# Mutating a minibinder against a MarR family regulator

The starting design was a 74-residue, four-helix minibinder, set against a MarR family transcriptional regulator from a Caldilineaceae bacterium. All structures were computed, and every effect on binding was judged from a modelled interface rather than measured.

Target sequence: MLGSDVQSGQRQEIEQTPETDEVKEWQTAQLEQVLVRLDEVWSRLIRRVSAEIKEYPFAIPIAQVNLLRLLDRLGAKRMSDLATHLDVTQSGCTALVDRAIETGLVERYRDENDRRVVWVALSAAGNEALAELRRVRARHLAKYLRHLDVEELELLTRLLSRSTAAMSEPDSFDHDTLVQ

Starting binder: DDEDFIGFLLYFFLPDADPKTGNIMIRFAEKALKNGTYTEDDVEKTLERLDDEGKEDFYAFLFFLDRFLDDEQE

Structure prediction before any mutation:
Amino acid sequence: MLGSDVQSGQRQEIEQTPETDEVKEWQTAQLEQVLVRLDEVWSRLIRRVSAEIKEYPFAIPIAQVNLLRLLDRLGAKRMSDLATHLDVTQSGCTALVDRAIETGLVERYRDENDRRVVWVALSAAGNEALAELRRVRARHLAKYLRHLDVEELELLTRLLSRSTAAMSEPDSFDHDTLVQ
Amino acid sequence: DDEDFIGFLLYFFLPDADPKTGNIMIRFAEKALKNGTYTEDDVEKTLERLDDEGKEDFYAFLFFLDRFLDDEQE
């Protein structure tokens, strides 16, 4: 349906006007120009982050981190349920949990009402490991954004958030054609 | 280690991704990096394993993976 009634349905009243169509075209052209520049910036950012990760690997393997993140989000989980939540085999999950217990990052305990049920929970050390991971990420961001002050960072966040929210609204297809 | 590298790269750009989705994407990327590419069939099979939020994260991930594959080949 290419006739978005931009000009075919000039029923003349509340429908789209020529000025509205010109605004949409201008906004679309501006967005495309920004997206091209953003694409270039993102490509450079990805390359720099990749180089940093290769040079300074985090001390805890990502598989362990993802177990900790799962427990942080969902709380204690039954050992039998973890494999599905992580998309790993039961034997792989058991090895992962055993490793995490060995390093003190998670705790294992039996259910009070059914001692055949084993629970796995994040330890205090596991919580601290996640907090450190967040700090590491913040330090990497700081390297790229160190000459922006907090106000500028907040502005960038607001602008990106507004743009993505507009794309996600109900009937966003129609809204995209309008706001463009 | 490719798993750790990919995993921490994903964490940096998609820190809120569900750990299940994250593990699926890590395995996808490991295969894509070894092959130098991925296919539409690979994508379709992966989408079948994801909920709606995971699909959105996966599409965002593919955008970055495409750029990363190009950079690694240079």
């Amino acid at each position: 349906m290419l006739g978005s009634d931009v000009q075919s349905g000039q029923r003349q009243e509340i429908e789209q006007t020529p000025e509205t169509d010109e605004v949409k075209e201008w906004q679309t052209a501006q967005l495309e120009q920004v997206l091209v520049r953003l694409d270039e910036v993102w490509s450079r950012l990805i390359r720099r982050v990749s180089a940093e990760i290769k040079e300074y690997p985090f001390a805890i393997p990502i598989a362990q981190v993802n177990l900790l993140r799962l427990l942080d989000r969902l709380g204690a989980k039954r050992m039998s349920d973890l494999a599905t939540h992580l998309d790993v085999t039961q034997s792989g999950c058991t090895a992962l949990v055993d490793r995490a217990i060995e390093t003190g990052l998670v705790e294992r305990y039996r259910d009070e009402n059914d001692r055949r049920v084993v629970w796995v929970a994040l330890s205090a050390a596991g919580n601290e490991a996640l907090a450190e991971l967040r700090r590491v990420r913040a330090r990497h961001l700081a390297k790229y954004l160190r000459h922006l002050d907090v106000e500028e960072l907040e502005l960038l966040t607001r602008l990106l958030s507004r743009s993505t929210a507009a794309m996600s609204e109900p009937d966003s297809f129609d809204h995209d054609t309008l706001v463009q | 280690d490719d798993e750790d590298f990919i995993g921490f790269l994903l964490y940096f750009f998609l820190p809120d991704a569900d750990p299940k989705t994250g593990n699926i994407m890590i395995r996808f990327a490991e295969k894509a990096l070894k092959n130098g590419t991925y296919t539409e069939d690979d994508v379709e099979k992966t989408l079948e394993r994801l909920d709606d939020e995971g699909k959105e994260d996966f599409y965002a991930f593919l955008f970055f993976l495409d750029r990363f594959l190009d950079d690694e080949q240079e």

Binder helix 1 laid F5, F8, L9, F12 and F13 along a largely hydrophobic surface that included target I46, V49, I53, F58 and I62. The following loop offered backbone hydrogen bonds to target R69 and R73. Helix 2 met target N66 and D87, helix 3 also reached target D87, and helix 4 lay against target D39, W42 and I46.

Each mutant of the binder was compared with its parent sequence, the best design up to that point.

## 1. F8M/D16N

F8 had nestled among target F58, P61, I62 and V65, while the backbone of D16 hydrogen-bonded to target R73. The predicted affinity conferred by F8M/D16N trailed far behind that of the parent sequence. The mutant could not be placed reliably on the target, so no contacts explained the drop. Losing a well-enclosed ring was one possible cause.

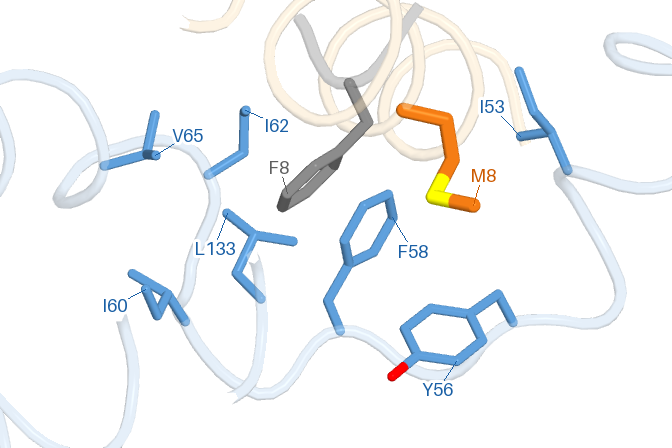
F8M near target F58, I62 and V65, with the old side chain gray, the new one orange and target residues blue. Each close-up shows one of several predicted models, with close polar atoms joined by dashes; the text follows the consensus of the predictions, so the two can differ.

## 2. A17V/G22F

A17 had bonded through its backbone to target R69 and R73, and G22 had made no consistent contact. Once A17V/G22F was in the sequence, predicted affinity was higher, and this mutant became the parent sequence. V17 kept both bonds, while F22 settled against target I62 and N66. The ring probably covered surface that glycine had left bare, though neither mutation was tested alone.

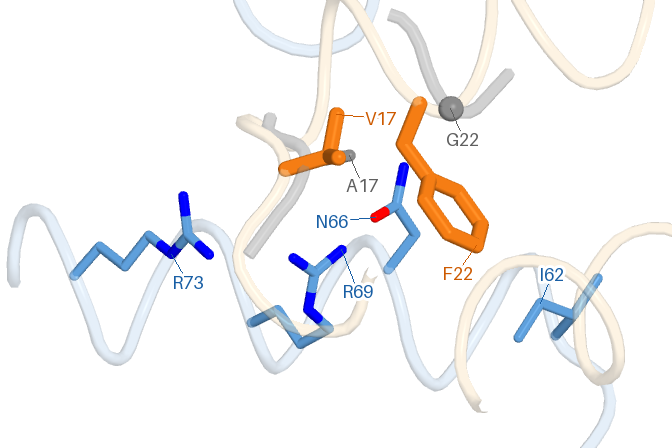
A17V and G22F with target I62, N66, R69 and R73.

## 3. F13A/V17L/R67K

F13 had rested on target W42, I46 and V49, V17 had bonded to target R69 and R73, and R67 had formed a salt bridge with target D39. According to the prediction, this mutant bound worse than the parent sequence. L17 kept the backbone bonds and K67 the bridge, but A13 made no lasting contact, suggesting a cost for uncovering that hydrophobic patch.

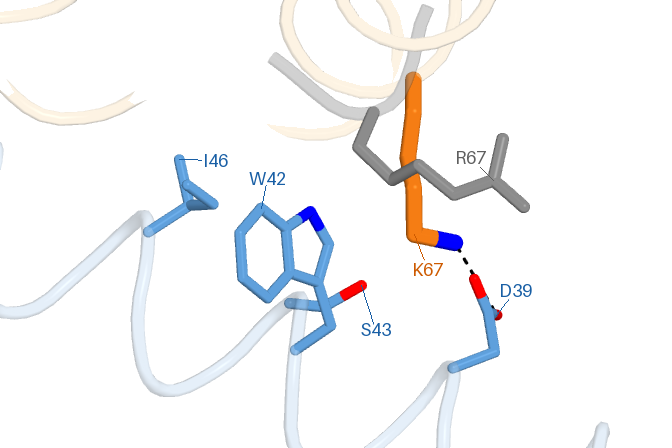
R67K with target D39, W42, S43 and I46.

## 4. L9I/V17W/F22L

L9 had touched target S50 and I53, V17 had held target R69 and R73, and F22 had covered target I62 and N66. For this mutant, computed affinity declined sharply. I9 and L22 kept the same partners, whereas W17 lost the backbone bond to target R69. The bulky indole may have shifted the loop, or the other replacements may have fitted less snugly.

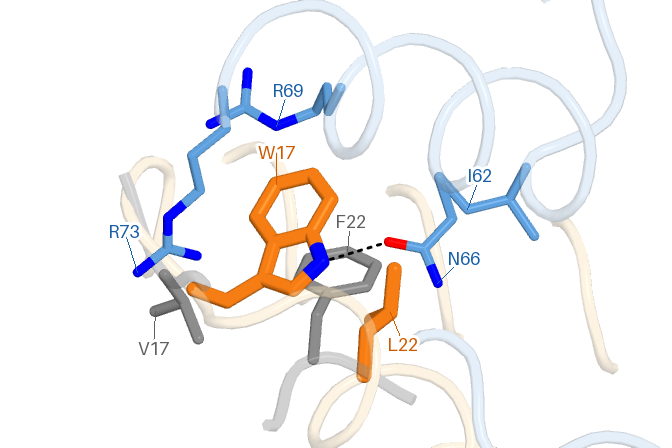
F22L and V17W with target I62, N66, R69 and R73.

## 5. F5S/F8V

F5 had lain across target S50, I53 and K54, and F8 among target F58, P61, I62, V65 and L133. The binder with F5S/F8V was a much weaker predicted hit than the parent sequence. S5 only grazed target K54, and V8 reached just target I53 and F58. Shrinking both side chains probably removed too much of helix 1's packing.

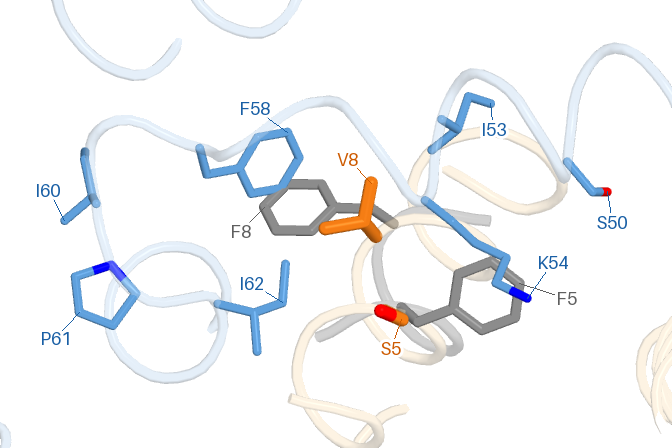
F8V and F5S with target S50, I53, K54, F58 and I62.

## 6. N23D/R49K

N23 had hydrogen-bonded to target N66 and the backbone of target L86, while R49 had formed a salt bridge with target D87. The modelled affinity conferred by N23D/R49K fell far short of the parent sequence's. D23 still bonded to target N66, but now sat against target D87 and bonded to its backbone. K49 lost the bridge. Bringing two carboxylates together while withdrawing a compensating positive charge was probably unfavorable.

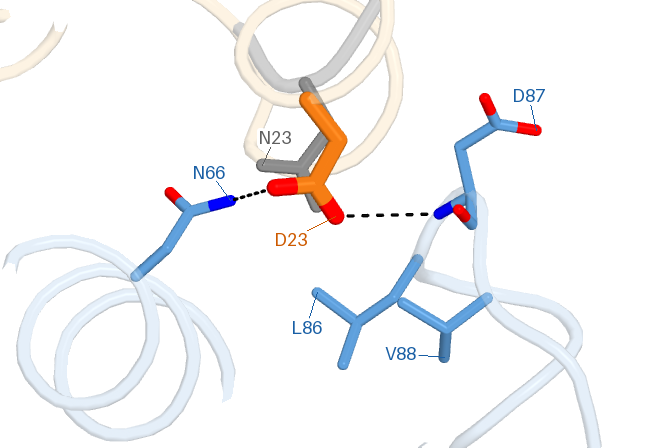
N23D with target N66, L86, D87 and V88.

## 7. P19V/F64L

P19 had touched target L70 and R73, with a backbone bond to target N66, and F64 had leaned on target I46. With P19V/F64L in place, expected affinity was lower. V19 contacted target N66, R69 and L70 without that bond, while L64 still met target I46. Proline's rigidity may have helped shape the start of helix 2.

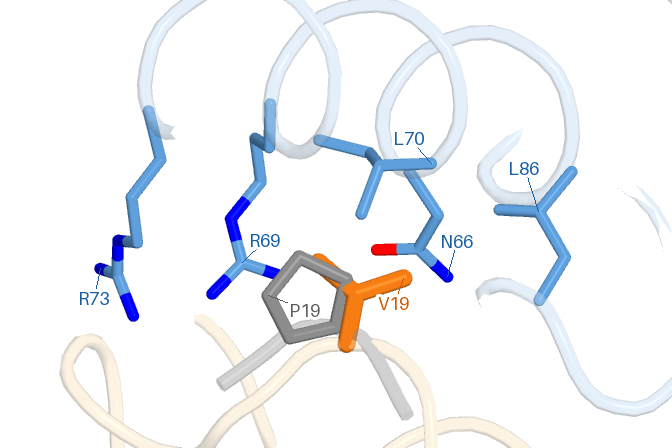
P19V with target N66, R69, L70 and R73.

## 8. G7R/P19A

G7 had only brushed target I62, and P19 had sat by target N66, L70 and R73. The prediction had this mutant binding far worse than the parent sequence. No dependable arrangement of the complex emerged, leaving the cause open. Arginine may have been too large for glycine's space, or alanine may have loosened the turn into helix 2.

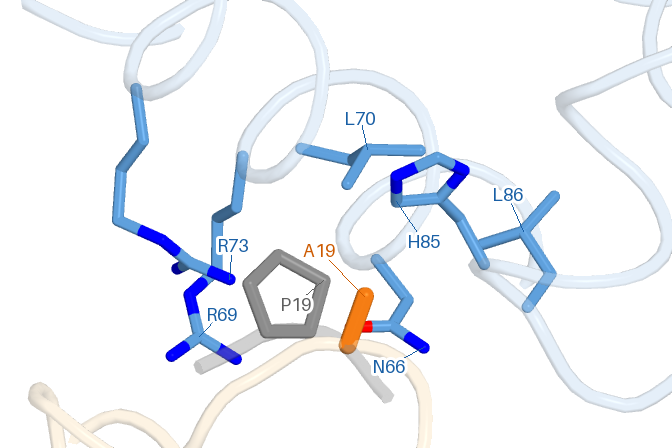
P19A with target N66, R69, L70 and R73.

## 9. F12L/V17Q

F12 had packed against target R137, H140 and L141, with a backbone bond to that arginine, and V17 had bonded to target R69 and R73. For F12L/V17Q, predicted affinity dropped steeply. L12 touched target I53, R137 and H140 but lost target L141 and the backbone bond, while Q17 let go of target R73. Both mutations may have weakened the anchoring where helix 1 ran into the loop.

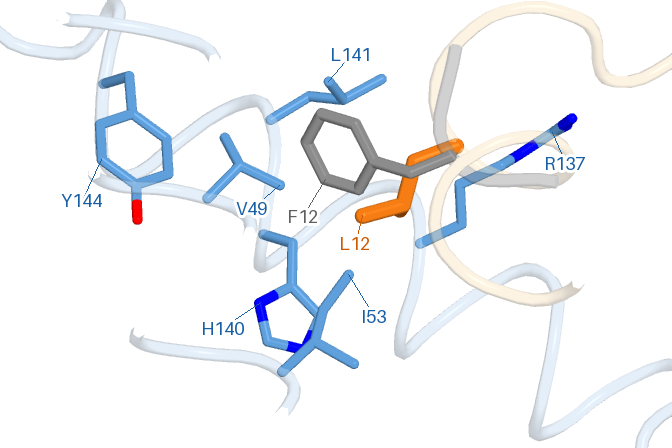
F12L with target I53, R137, H140 and L141.

## 10. F5H/D16E

F5 had rested on target S50, I53 and K54, and D16's backbone had bonded to target R73. The binder with F5H/D16E was a stronger predicted hit and became the parent sequence. H5 stayed against target I53 and K54 and added hydrogen bonds to the side chain and backbone of target S50. E16 kept its backbone bond. A polar ring plausibly suited this partly polar site, although H5's contribution was not isolated.

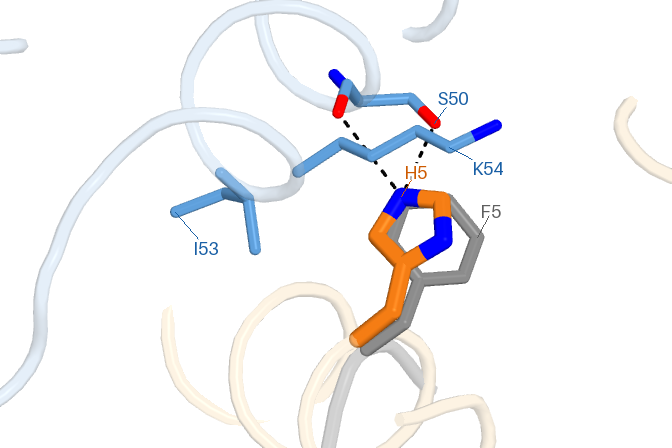
F5H with target S50, I53 and K54.

## 11. D4E/F8W/F64L

D4 had touched target P61 and bonded to the backbone of target I62. F8 had filled the pocket around target F58 and V65, and F64 had met target I46. The computed affinity conferred by these mutations roughly equalled that of the parent sequence, which was retained. E4 and L64 preserved the earlier contacts. W8 lost target I53 and P61, while binder F12 picked up target I53 and F58 in place of V49 and L141. Gains and losses in packing may have cancelled.

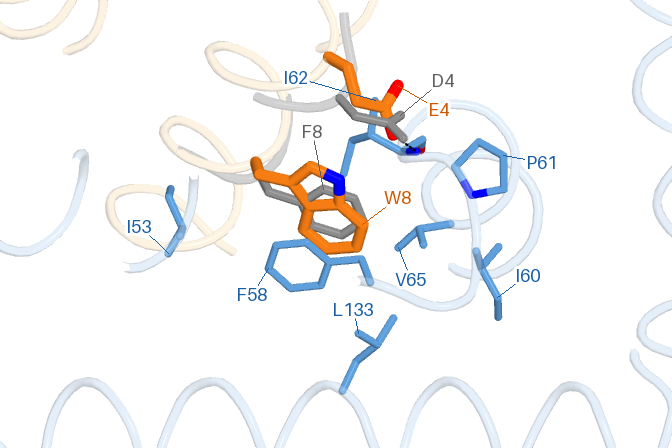
F8W and D4E with target F58, P61, I62, V65 and L133.

## 12. F8W/F63Y/E74Q

F8 had occupied that same pocket, F63 had skimmed target D39 and W42, and E74 had no regular partner. Once these mutations were in, predicted affinity was lower. W8 sat much as in mutant 11, Y63 bonded to target D39 and leaned on target W42, and Q74 stayed free. However, binder E3 and D4 lost their hold around target P61 and I62, which may have outweighed the new hydrogen bond.

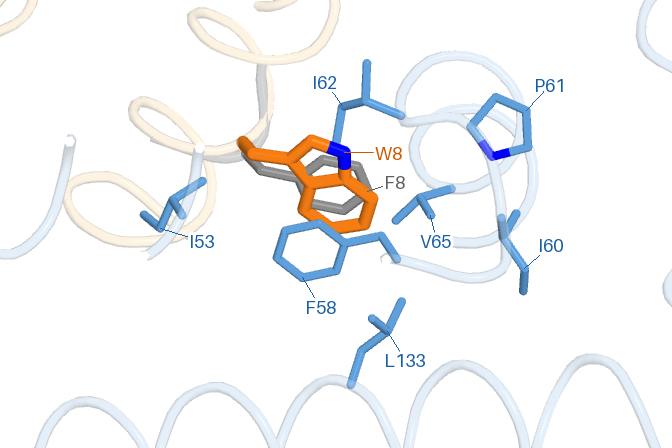
F8W with target F58, I62, V65 and L133.

## 13. E16D/F22H/F63K

E16's backbone had bonded to target R73, F22 had covered target I62 and N66, and F63 had scarcely reached target D39 and W42. According to the prediction, this mutant bound better than the parent sequence, and it was carried forward. The restored D16 kept its bond, and K63 made no persistent contact. H22 retained the packing and added hydrogen bonds to target N66 and R69, a plausible but unisolated source of the gain.

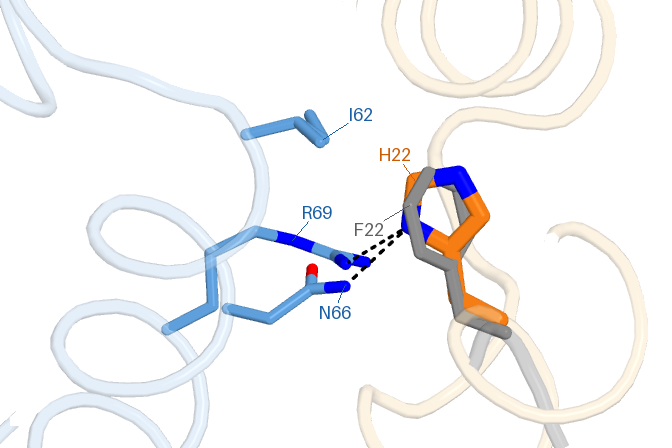
F22H with target I62, N66 and R69.

## 14. D16Q/R49N

D16 had bonded through its backbone to target R73, and R49 had paired with target D87. For D16Q/R49N, modelled affinity declined greatly. The binder's placement was too uncertain to yield contacts. Each mutation removed a charge near an opposite one on the target, so lost electrostatic attraction was a possible explanation.

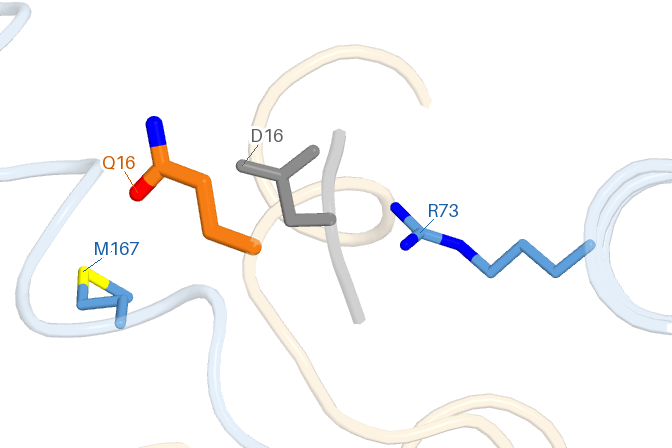
D16Q with target R73 and M167.

## 15. L9Y/R67K

L9 had lain against target V49, S50 and I53, while R67 had bridged to target D39 and hydrogen-bonded to target S43. The binder with L9Y/R67K was a weaker predicted hit than the parent sequence. Y9 touched only target S50, K67 disengaged, and binder H5 lost its hold on target S50 and I53. Tyrosine may have crowded the neighboring histidine, though the lost salt bridge could also have mattered.

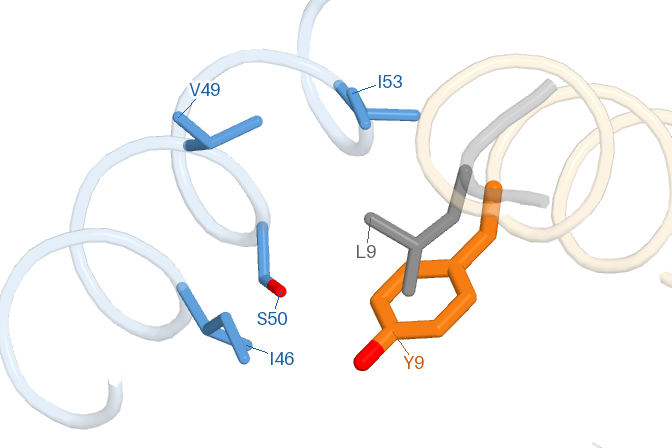
L9Y with target I46, V49, S50 and I53.

## 16. F13H/D18G

F13 had covered target W42, I46 and V49, and D18 had lightly touched target R73. The predicted affinity conferred by F13H/D18G lay far below that of the parent sequence. H13 lost target W42 and bonded to target S50, while binder H5 lost its own bonds to that serine. G18 merely grazed target R69 and R73. Histidine probably suited this hydrophobic patch poorly, and glycine may have slackened the loop.

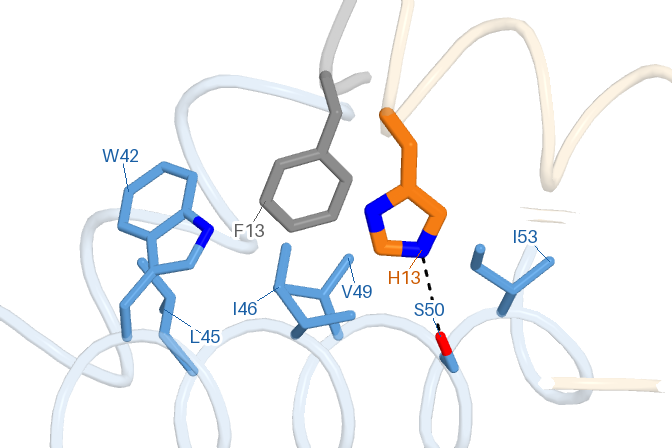
F13H with target W42, I46, V49 and S50.

## The final design and what the predictions favored

The best design was mutant 13, which carried F5H/A17V/G22H/F63K relative to the start. It was predicted to bind far better than the starting design, with a confidently modelled interface.

Final binder: DDEDHIGFLLYFFLPDVDPKTHNIMIRFAEKALKNGTYTEDDVEKTLERLDDEGKEDFYAFLKFLDRFLDDEQE

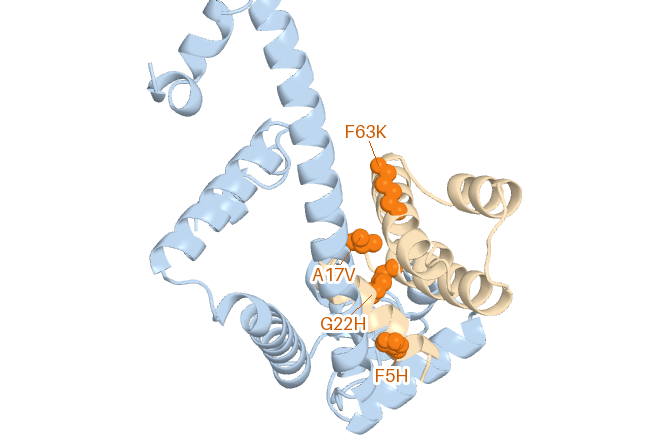
The final complex, with the target pale blue, the binder pale orange and side chains that differ from the start as orange spheres.

Because mutations always came in groups, the preferences at single positions remained inferences. The predictions favored a hydrophobic face on binder helix 1, with aromatic rings at 8, 12 and 13 and leucine at 9. At binder positions 5 and 22 they favored histidine, which could pack while hydrogen-bonding to target S50 or to target N66 and R69, respectively.

They also favored keeping an acidic residue at binder position 16, compact V17 and rigid P19 beside target R69 and R73. Elsewhere, they favored neutral N23 and positive R49 near target D87, and binder R67 opposite target D39. The changes to avoid, by these predictions, were shrinking helix 1's rings to small or aliphatic side chains, making binder position 13 polar, adding large side chains at 7, 9 or 17, and placing negative charge beside target D87.